The surface that this nanobody covered was largely helical, with acidic and polar side chains set among a few hydrophobic ones. It belonged to a toxin from Enterobacterales, possibly a single domain of the full protein. All structures and binding outcomes described here were computed, and none was measured in an experiment.

Target sequence: MKEINLTPKANEDLEDIWSYSQENFGVVKADDYISRFSDIFDVLATHEIGSLRPELGEHIFSLPIEKHVIFFIPSDTAITVIRILNQSQDVLRHLVWR

Starting nanobody sequence: QVQLQESGGGLVQAGGSLRLSCAASGSTSGLFRTGWYRQAPGKEREFVAAIFWSGSTKYRDSVKGRFTISRDNAKNTVYLQMNSLKPEDTAVYYCAALRIGLSGTLDYWGQGTQVTVSS

Structure prediction before any mutation:
């Protein structure tokens, strides 16, 4: 089972997602939606899933979930989630992390 | 595992103030969001306030301007300063934390602390 690490930018993405969900659908829906990301992170920690995205950078993978896409870099011991972007966002303009 | 312990509840007259504390112990690094929920008898649990990993805060509309959530990272403690209390604020207040990551329960809850506001 690999460790899941979120970059500061990925954490900010999740905060923005929660805030949008809370403002539009209420806190129960927002918490529930965030929990789905936790569920998929558990799957990423135990299975090799997602699509390789070499055009975005070395070792970058993506995995769609609901209305968003998770971008991550796997290693032997960890999955580093670098960004979580809305499916409509321009990935090249928004794929900045740390 | 994360354990949360609330304190600071009690009986207060309308217009008064209380400060609730939520002390976290265990594996507390990386908590995405820590916040406060409340439940009055016979009612559904409702959101009160939250503070995120980044330090950003959110509040239920009915408490904005009266309640302030804050965090002391050195003590692993989140506070809820409650001013201008009203009888409608009477409830059991629960601290809850959300961890984003590996397996197990991602929601952690304290046991609750009673806040009673008398008219």
């Amino acid at each position: 089972m690999k460790e899941i690490n979120l970059t500061p930018k990925a954490n900010e993405d999740l905060e923005d997602i929660w805030s949008y969900s809370q403002e539009n659908f209420g806190v129960v829906k927002a918490d529930d939606y965030i929990s789905r990301f936790s569920d998929i992170f558990d799957v990423l920690a135990t299975h090799e899933i997602g699509s390789l995205r070499p055009e975005l950078g070395e070792h970058i993978f993506s995995l769609p979930i609901e209305k968003h896409v998770i971008f991550f870099i796997p290693s032997d011991t960890a999955i580093t989630v670098i960004r979580i972007l809305n499916q409509s966002q321009d990935v090249l303009r928004h794929l900045v992390w740390r | 595992q994360v354990q949360l312990q609330e304190s600071g509840g009690g009986l207060v007259q309308a217009g008064g103030s209380l400060r609730l504390s939520c002390a976290a112990s265990g594996s507390t690094s990386g908590l995405f969001r820590t916040g406060w929920y409340r439940q009055a008898p016979g009612k559904e649990r409702e959101f009160v306030a939250a503070i995120f990993w980044s330090g950003s805060t959110k509040y239920r509309d009915s408490v904005k301007g009266r309640f302030t959530i804050s965090r002391d990272n050195a003590k692993n403690t989140v506070y809820l300063q409650m001013n201008s209390l009203k009888p409608e604020d009477t409830a059991v207040y629960y601290c809850a934390a959300l961890r984003i990551g590996l397996s197990g329960t991602l929601d952690y809850w304290g046991q609750g602390t009673q806040v009673t506001v008398s008219s």

Residues were numbered sequentially along each chain, without an antibody numbering scheme. Mutations were always in the binder, and each variant was compared with the baseline, the best design up to that point.

The first variant combined K58E in CDR2 with L102G in CDR3. Neither old residue had assignable contacts, because the starting design could not be placed reliably on the target. In the modelled complex, the variant bound about as favorably as the baseline, which was retained. E58 lay against target W18 and hydrogen-bonded to target S19, while G102 grazed target I4 and D42. A defined pose thus did not guarantee better predicted binding.

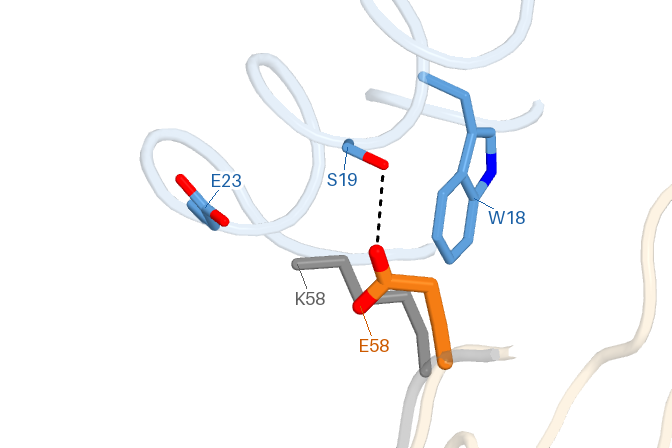
K58E with target W18, S19 and E23; in close-ups the old side chain is gray, the new one orange and target residues blue. Dashes in these pictures mark polar contacts in a single prediction; the text goes by what most predictions agree on, which may be fewer bonds.

R33G in CDR1 and S103I in CDR3 were also made in the starting design, where their contacts were unknown. Predicted affinity was compromised, and the pair was dropped. This variant had no reliable placement either, so no contact explained the decline.

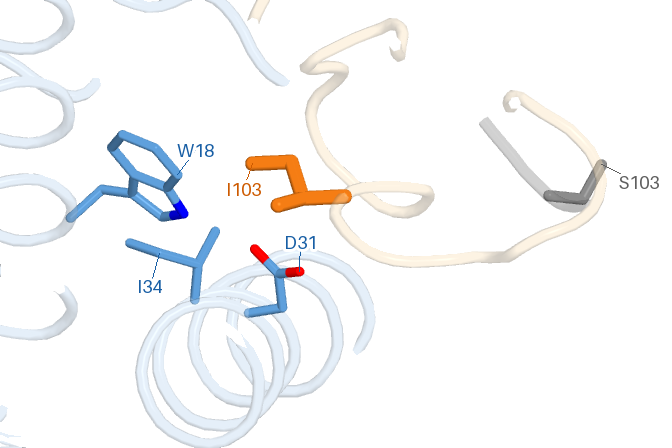
S103I with target W18, D31 and I34, the old binder superimposed on the new pose.

S56R and L102R put arginines into CDR2 and CDR3, again at positions without established contacts. The variant was predicted to bind more avidly than the baseline and replaced it. R56 rested on target E15 and formed salt bridges with target E15 and D16, while R102 lay against target M1. A long cationic side chain suits adjacent carboxylates and may have anchored the binder, although neither mutation was tested alone.

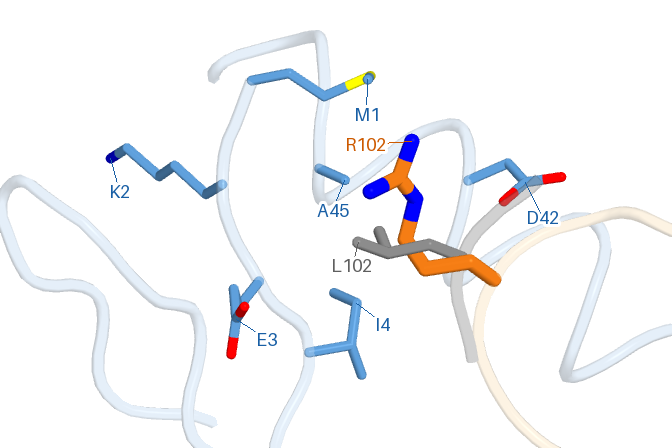
L102R with target M1, K2, E3, I4, D42 and A45.

The next variant carried F32V, S54G, R102T and L106W. In CDR1, F32 had nestled against target L14, E15 and W18, and in CDR2, S54 had hydrogen-bonded to target E15 through backbone and side chain. In CDR3, R102 and L106 had touched target M1 and S38, respectively. With these mutations in place, the binder was predicted to fall far short of the baseline. No dependable pose remained, perhaps because hydrophobic packing and polar bonding were disturbed together.

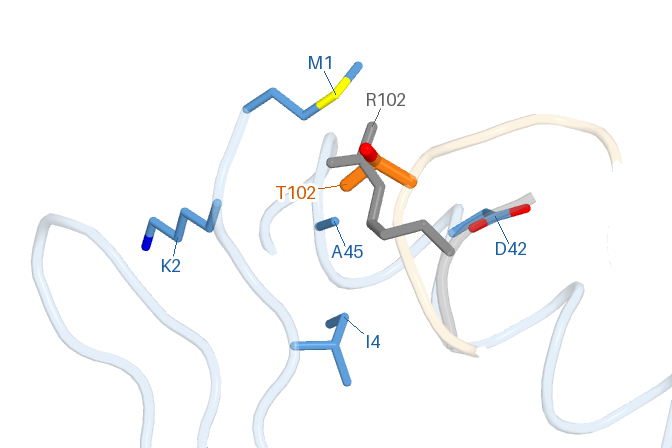
R102T with target M1, K2, I4, D42 and A45.

R56G replaced the arginine paired with target E15 and D16, and R99D reversed a CDR3 charge that only brushed target S38. Against the baseline, computed binding was weaker. The variant could not be positioned with confidence. Losing salt bridges and adding negative charge were both plausible liabilities opposite an acidic surface.

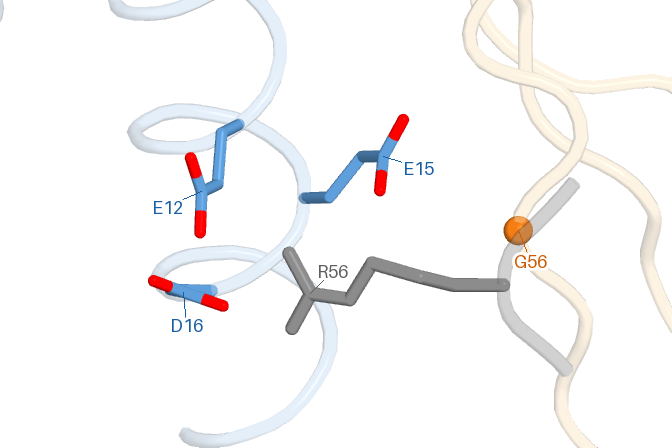
R56G with target E12, E15 and D16.

F32H and I100M altered two hydrophobic contacts: F32 with target L14, E15 and W18, and I100 of CDR3 with target L14, I34 and F41. In the calculations, the variant bound less favorably than the baseline. Its placement was uncertain. The more polar histidine or the more flexible methionine may have fitted this nonpolar patch poorly.

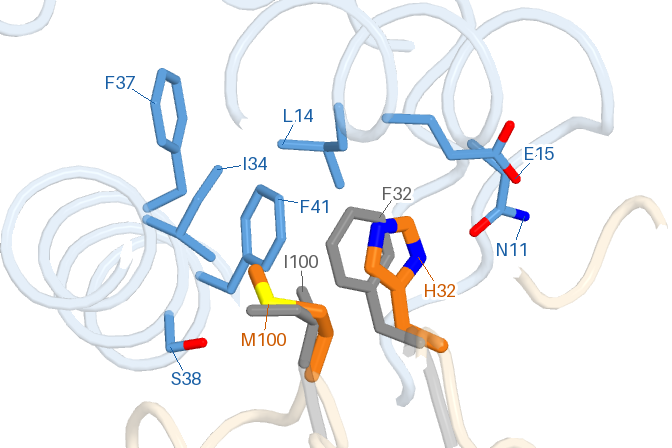
I100M and F32H with target N11, L14, E15, I34, F37, S38 and F41.

R33Y and K58N each replaced a cation. R33 had lain on target W18 and formed a salt bridge with target D31, while K58 had paired with target E23. Predicted affinity was greatly improved, and this variant became the baseline. Y33 kept the contact with target W18 and hydrogen-bonded to target D31. N58 also met that tryptophan and hydrogen-bonded to target Q22 and E23. Elsewhere, binder R56, G104 and T105 gained contacts with target E12, S38 and S35, respectively. Together, the neutral side chains probably fitted better around the tryptophan while still satisfying nearby acids.

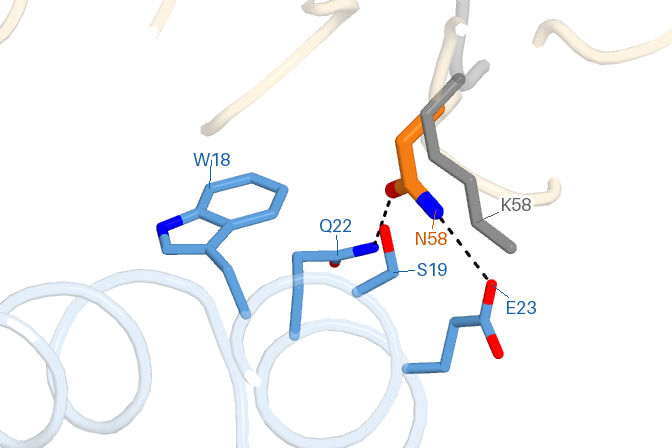
K58N with target W18, S19, Q22 and E23.

L98F and T105A changed CDR3, where L98 had just reached target D31 and T105 had rested on target I34 and S35. The variant was expected to bind about as well as the baseline and was not adopted. F98 made fuller contact with target D31, whereas A105 retained only target S35. A small gain may have offset a small loss.

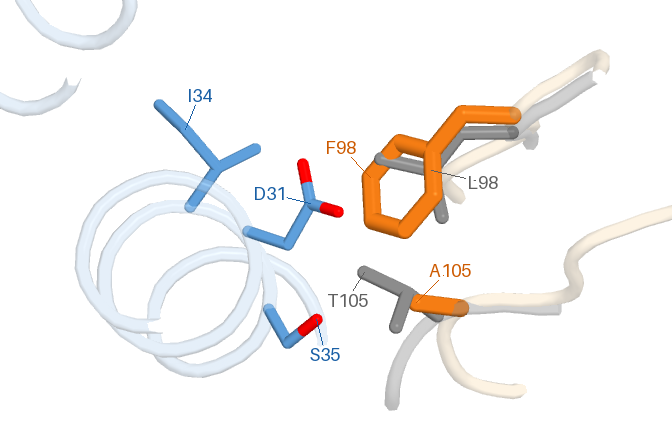
T105A and L98F with target D31, I34 and S35.

F32Y, F52W, S54R and G101L all enlarged interface residues. F32 had contacted target L14, E15, W18 and I34, and F52 of CDR2 had covered target E15 and W18. S54 had hydrogen-bonded to target E15, and the G101 backbone in CDR3 to target S38. With these mutations, the modelled binder underperformed the baseline by a wide margin. It lacked a settled pose, suggesting that at least one site could not accommodate the extra bulk.

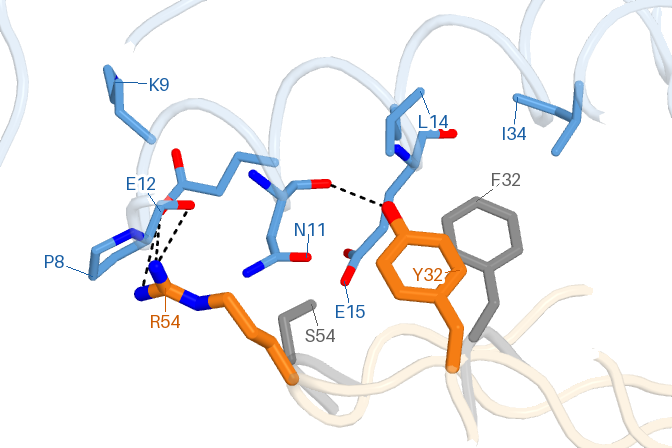
F32Y and S54R with target P8, K9, N11, E12, L14, E15 and I34.

F52V shrank the side chain on target E15 and W18, and N58H replaced the amide bonded to target Q22 and E23. Relative to the baseline, predicted binding was much weaker. V52 kept the same neighbors, while H58 lay against target W18 and S19 and hydrogen-bonded to the serine instead. Binder R56 lost target E12, and binder G104 lost its bond to target S38. Reduced coverage of the tryptophan, rearranged hydrogen bonds or both could have been responsible.

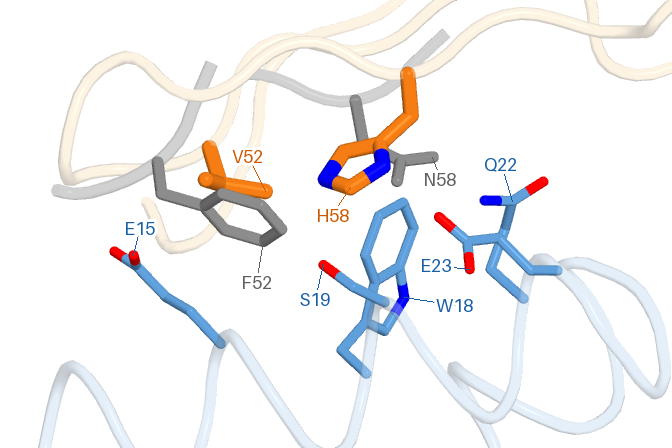
N58H and F52V with target E15, W18, S19, Q22 and E23.

Another variant combined R56G, N58K, R99D and T105A. R56 had engaged target E12, E15 and D16; N58, target W18, Q22 and E23; and T105, target I34 and S35. R99 had no persistent partner. In the computed complex, the variant bound less favorably than the baseline. G56 scarcely reached target E15, D99 stayed unengaged, and A105 kept target S35. K58 touched target S19 and formed a salt bridge with target D16, which apparently did not make up for the polar contacts lost.

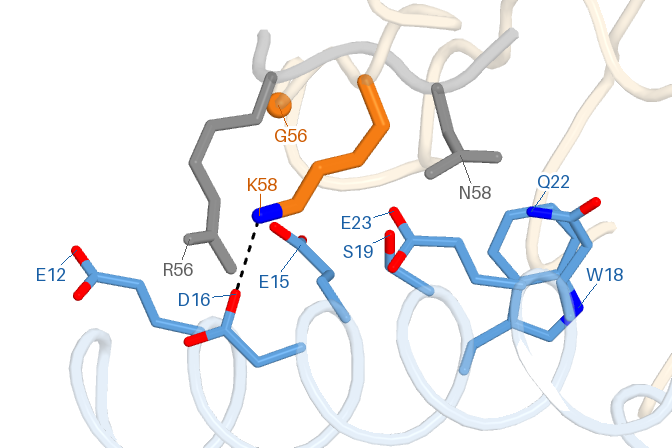
N58K and R56G with target E12, E15, D16, W18, S19, Q22 and E23.

F32Q, made alone, replaced the ring seated among target L14, E15, W18 and I34. Predicted affinity was severely compromised, and no reliable pose remained. Here the loss could be assigned to one position. A polar, flexible amide presumably could not fill the largely hydrophobic site, a reading consistent with the earlier valine, histidine and tyrosine variants.

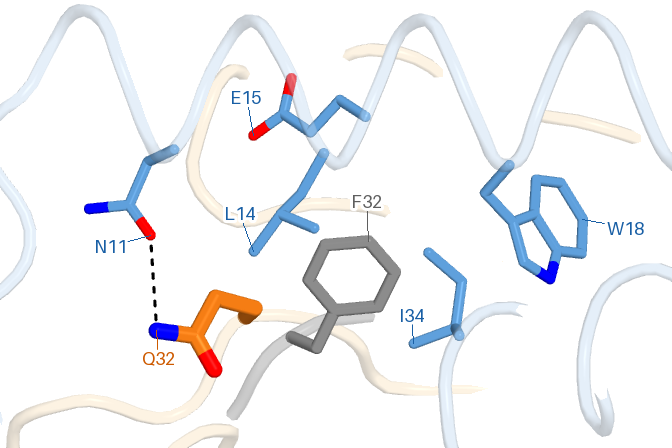
F32Q with target N11, L14, E15, W18 and I34.

S103G removed a CDR3 side chain that had only skimmed target S38 and D39. The variant was predicted to bind about as avidly as the baseline, which stayed in place. G103 lightly touched target D42, and binder R102 lost its salt bridge to that residue, suggesting that this bridge contributed little.

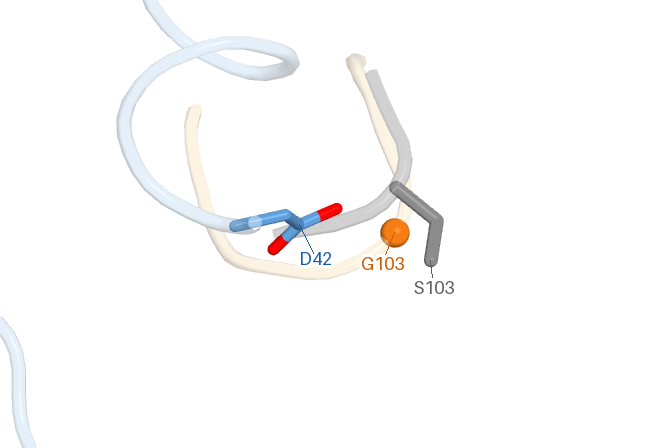
S103G with target D42.

G30S added a side chain at a CDR1 position with no lasting target contact. With it in place, the binder appeared in the prediction to match the baseline, and the mutation was not kept. S30 likewise found no partner, the probable reason for its neutrality. Binder R102 meanwhile gained contact with target I4 and lost its salt bridge to target D42.

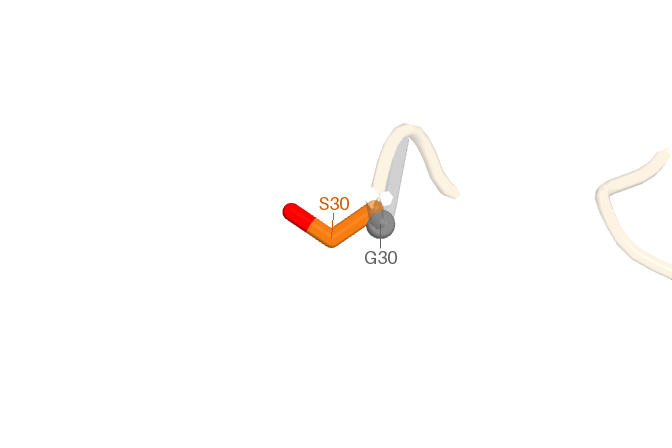
G30S, with no target residue near enough to be drawn.

W53S, N58K, R102L and T105A were introduced together. W53 of CDR2 had leaned on target N11, and N58 had engaged target W18, Q22 and E23. R102 had contacted target M1, D42 and A45, and T105 target I34 and S35. Against the baseline, computed binding was roughly equivalent, and nothing was carried forward. S53 and L102 only grazed target E15 and D42, respectively, while K58 met target S19 and A105 target S35. New packing of binder L98 on target I34 and binder W109 on target V27 may have compensated, or the replaced side chains may have been dispensable.

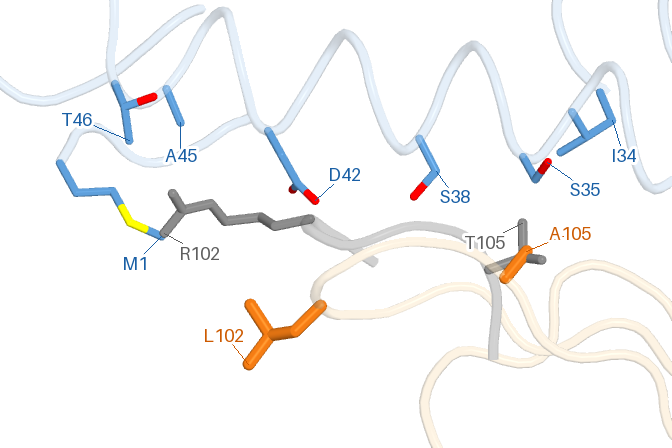
R102L and T105A with target M1, I34, S35, S38, D42, A45 and T46.

L31I in CDR1 accompanied L98F, S103G and L106K in CDR3. L31 and L106 had no stable contacts, L98 had brushed target D31, and S103 had brushed target S38 and D39. In the modelled complex, the variant bound more favorably than the baseline and succeeded it. F98 pressed against target D31 and I34, and the G103 backbone hydrogen-bonded to target D42, although binder I100 lost target I34. I31 and K106 remained unengaged, but the lysine's charge may have complemented the acidic surface from a distance. Since L98F and S103G had each appeared in a neutral variant, the gain could be credited only to the combination.

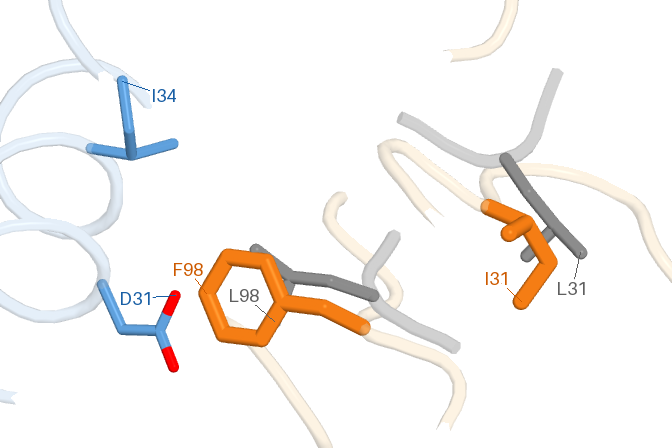
L98F and L31I with target D31 and I34.

Y33F was paired with Y59R in CDR2. Y33 had lain on target W18 and hydrogen-bonded to target D31, whereas Y59 had hardly reached target Q22. Predicted affinity was sharply reduced. F33 retained the tryptophan contact but had no hydroxyl for the bond, and R59 had no regular partner. Binder Y37 bonded to target D31 instead, while binder A50, R56 and F98 each lost some packing. The missing hydroxyl was a plausible cause, though Y59R could not be excluded.

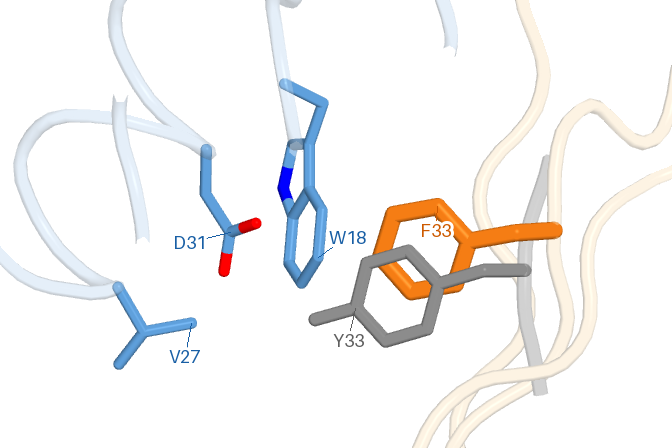
Y33F with target W18, V27 and D31.

Y33T, F52N, R56Y and R102D spanned all three CDRs. Y33 and F52 had flanked target W18, R56 had formed salt bridges with target E15 and D16, and R102 had engaged target M1 and D42. The variant was expected to bind far less avidly than the baseline. It could not be placed reliably, probably because aromatic packing and charge complementarity were lost at once.

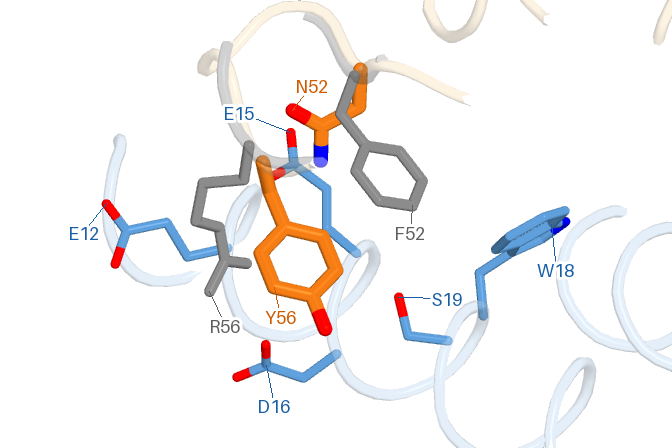
R56Y and F52N with target E12, E15, D16, W18 and S19, the variant superimposed on the earlier design's pose.

D107T replaced a CDR3 aspartate that sat close to target D31. With this mutation in place, the binder was predicted to outbind the baseline, and the change was kept. T107 made only glancing contact with target D31, so the benefit most likely came from relieving repulsion between two carboxylates.

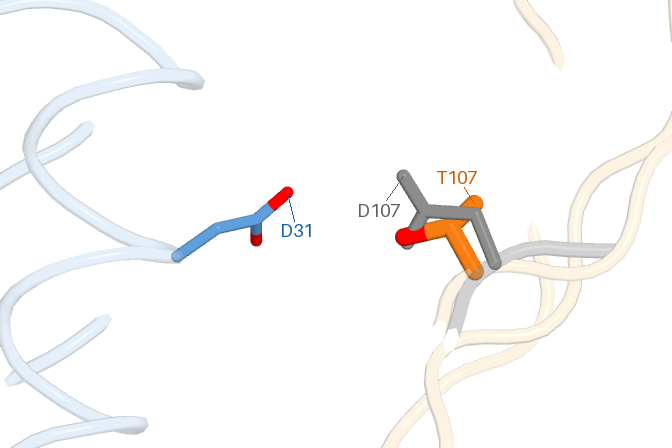
D107T with target D31.

This variant was the best overall, with a confidently modelled interface and far better predicted binding than the starting nanobody. It carried L31I, R33Y, S56R, K58N, L98F, L102R, S103G, L106K and D107T.

Final sequence: QVQLQESGGGLVQAGGSLRLSCAASGSTSGIFYTGWYRQAPGKEREFVAAIFWSGRTNYRDSVKGRFTISRDNAKNTVYLQMNSLKPEDTAVYYCAAFRIGRGGTKTYWGQGTQVTVSS

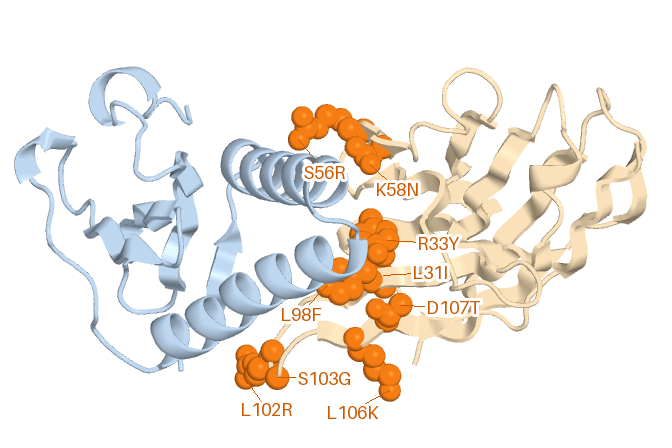
The whole final complex, with the target pale blue, the binder pale orange and side chains that differ from the start as orange spheres.

The predictions favored an aromatic core around target W18, built from binder F32, Y33 and F52 and supported by framework F47. The evidence was clearest for phenylalanine at position 32, which also covered target L14 and I34. Variants with several mutations suggested that position 52 preferred phenylalanine too, and that position 33 preferred a ring able to hydrogen-bond to target D31.

Around this core, the predictions favored partners for the target's acids: arginine at binder position 56 for target E15 and D16, and serine at 54 for target E15. Asparagine at 58 suited target Q22 and E23, although it was replaceable in one combination. CDR3 added packing through F98 and hydrogen bonds to target S35, S38 and D42, while binder positions 30, 53, 102 and 105 tolerated some change. The changes to avoid, by these predictions, were shrinking or enlarging the core rings, replacing them with polar groups, removing R56, and placing a carboxylate beside target D31.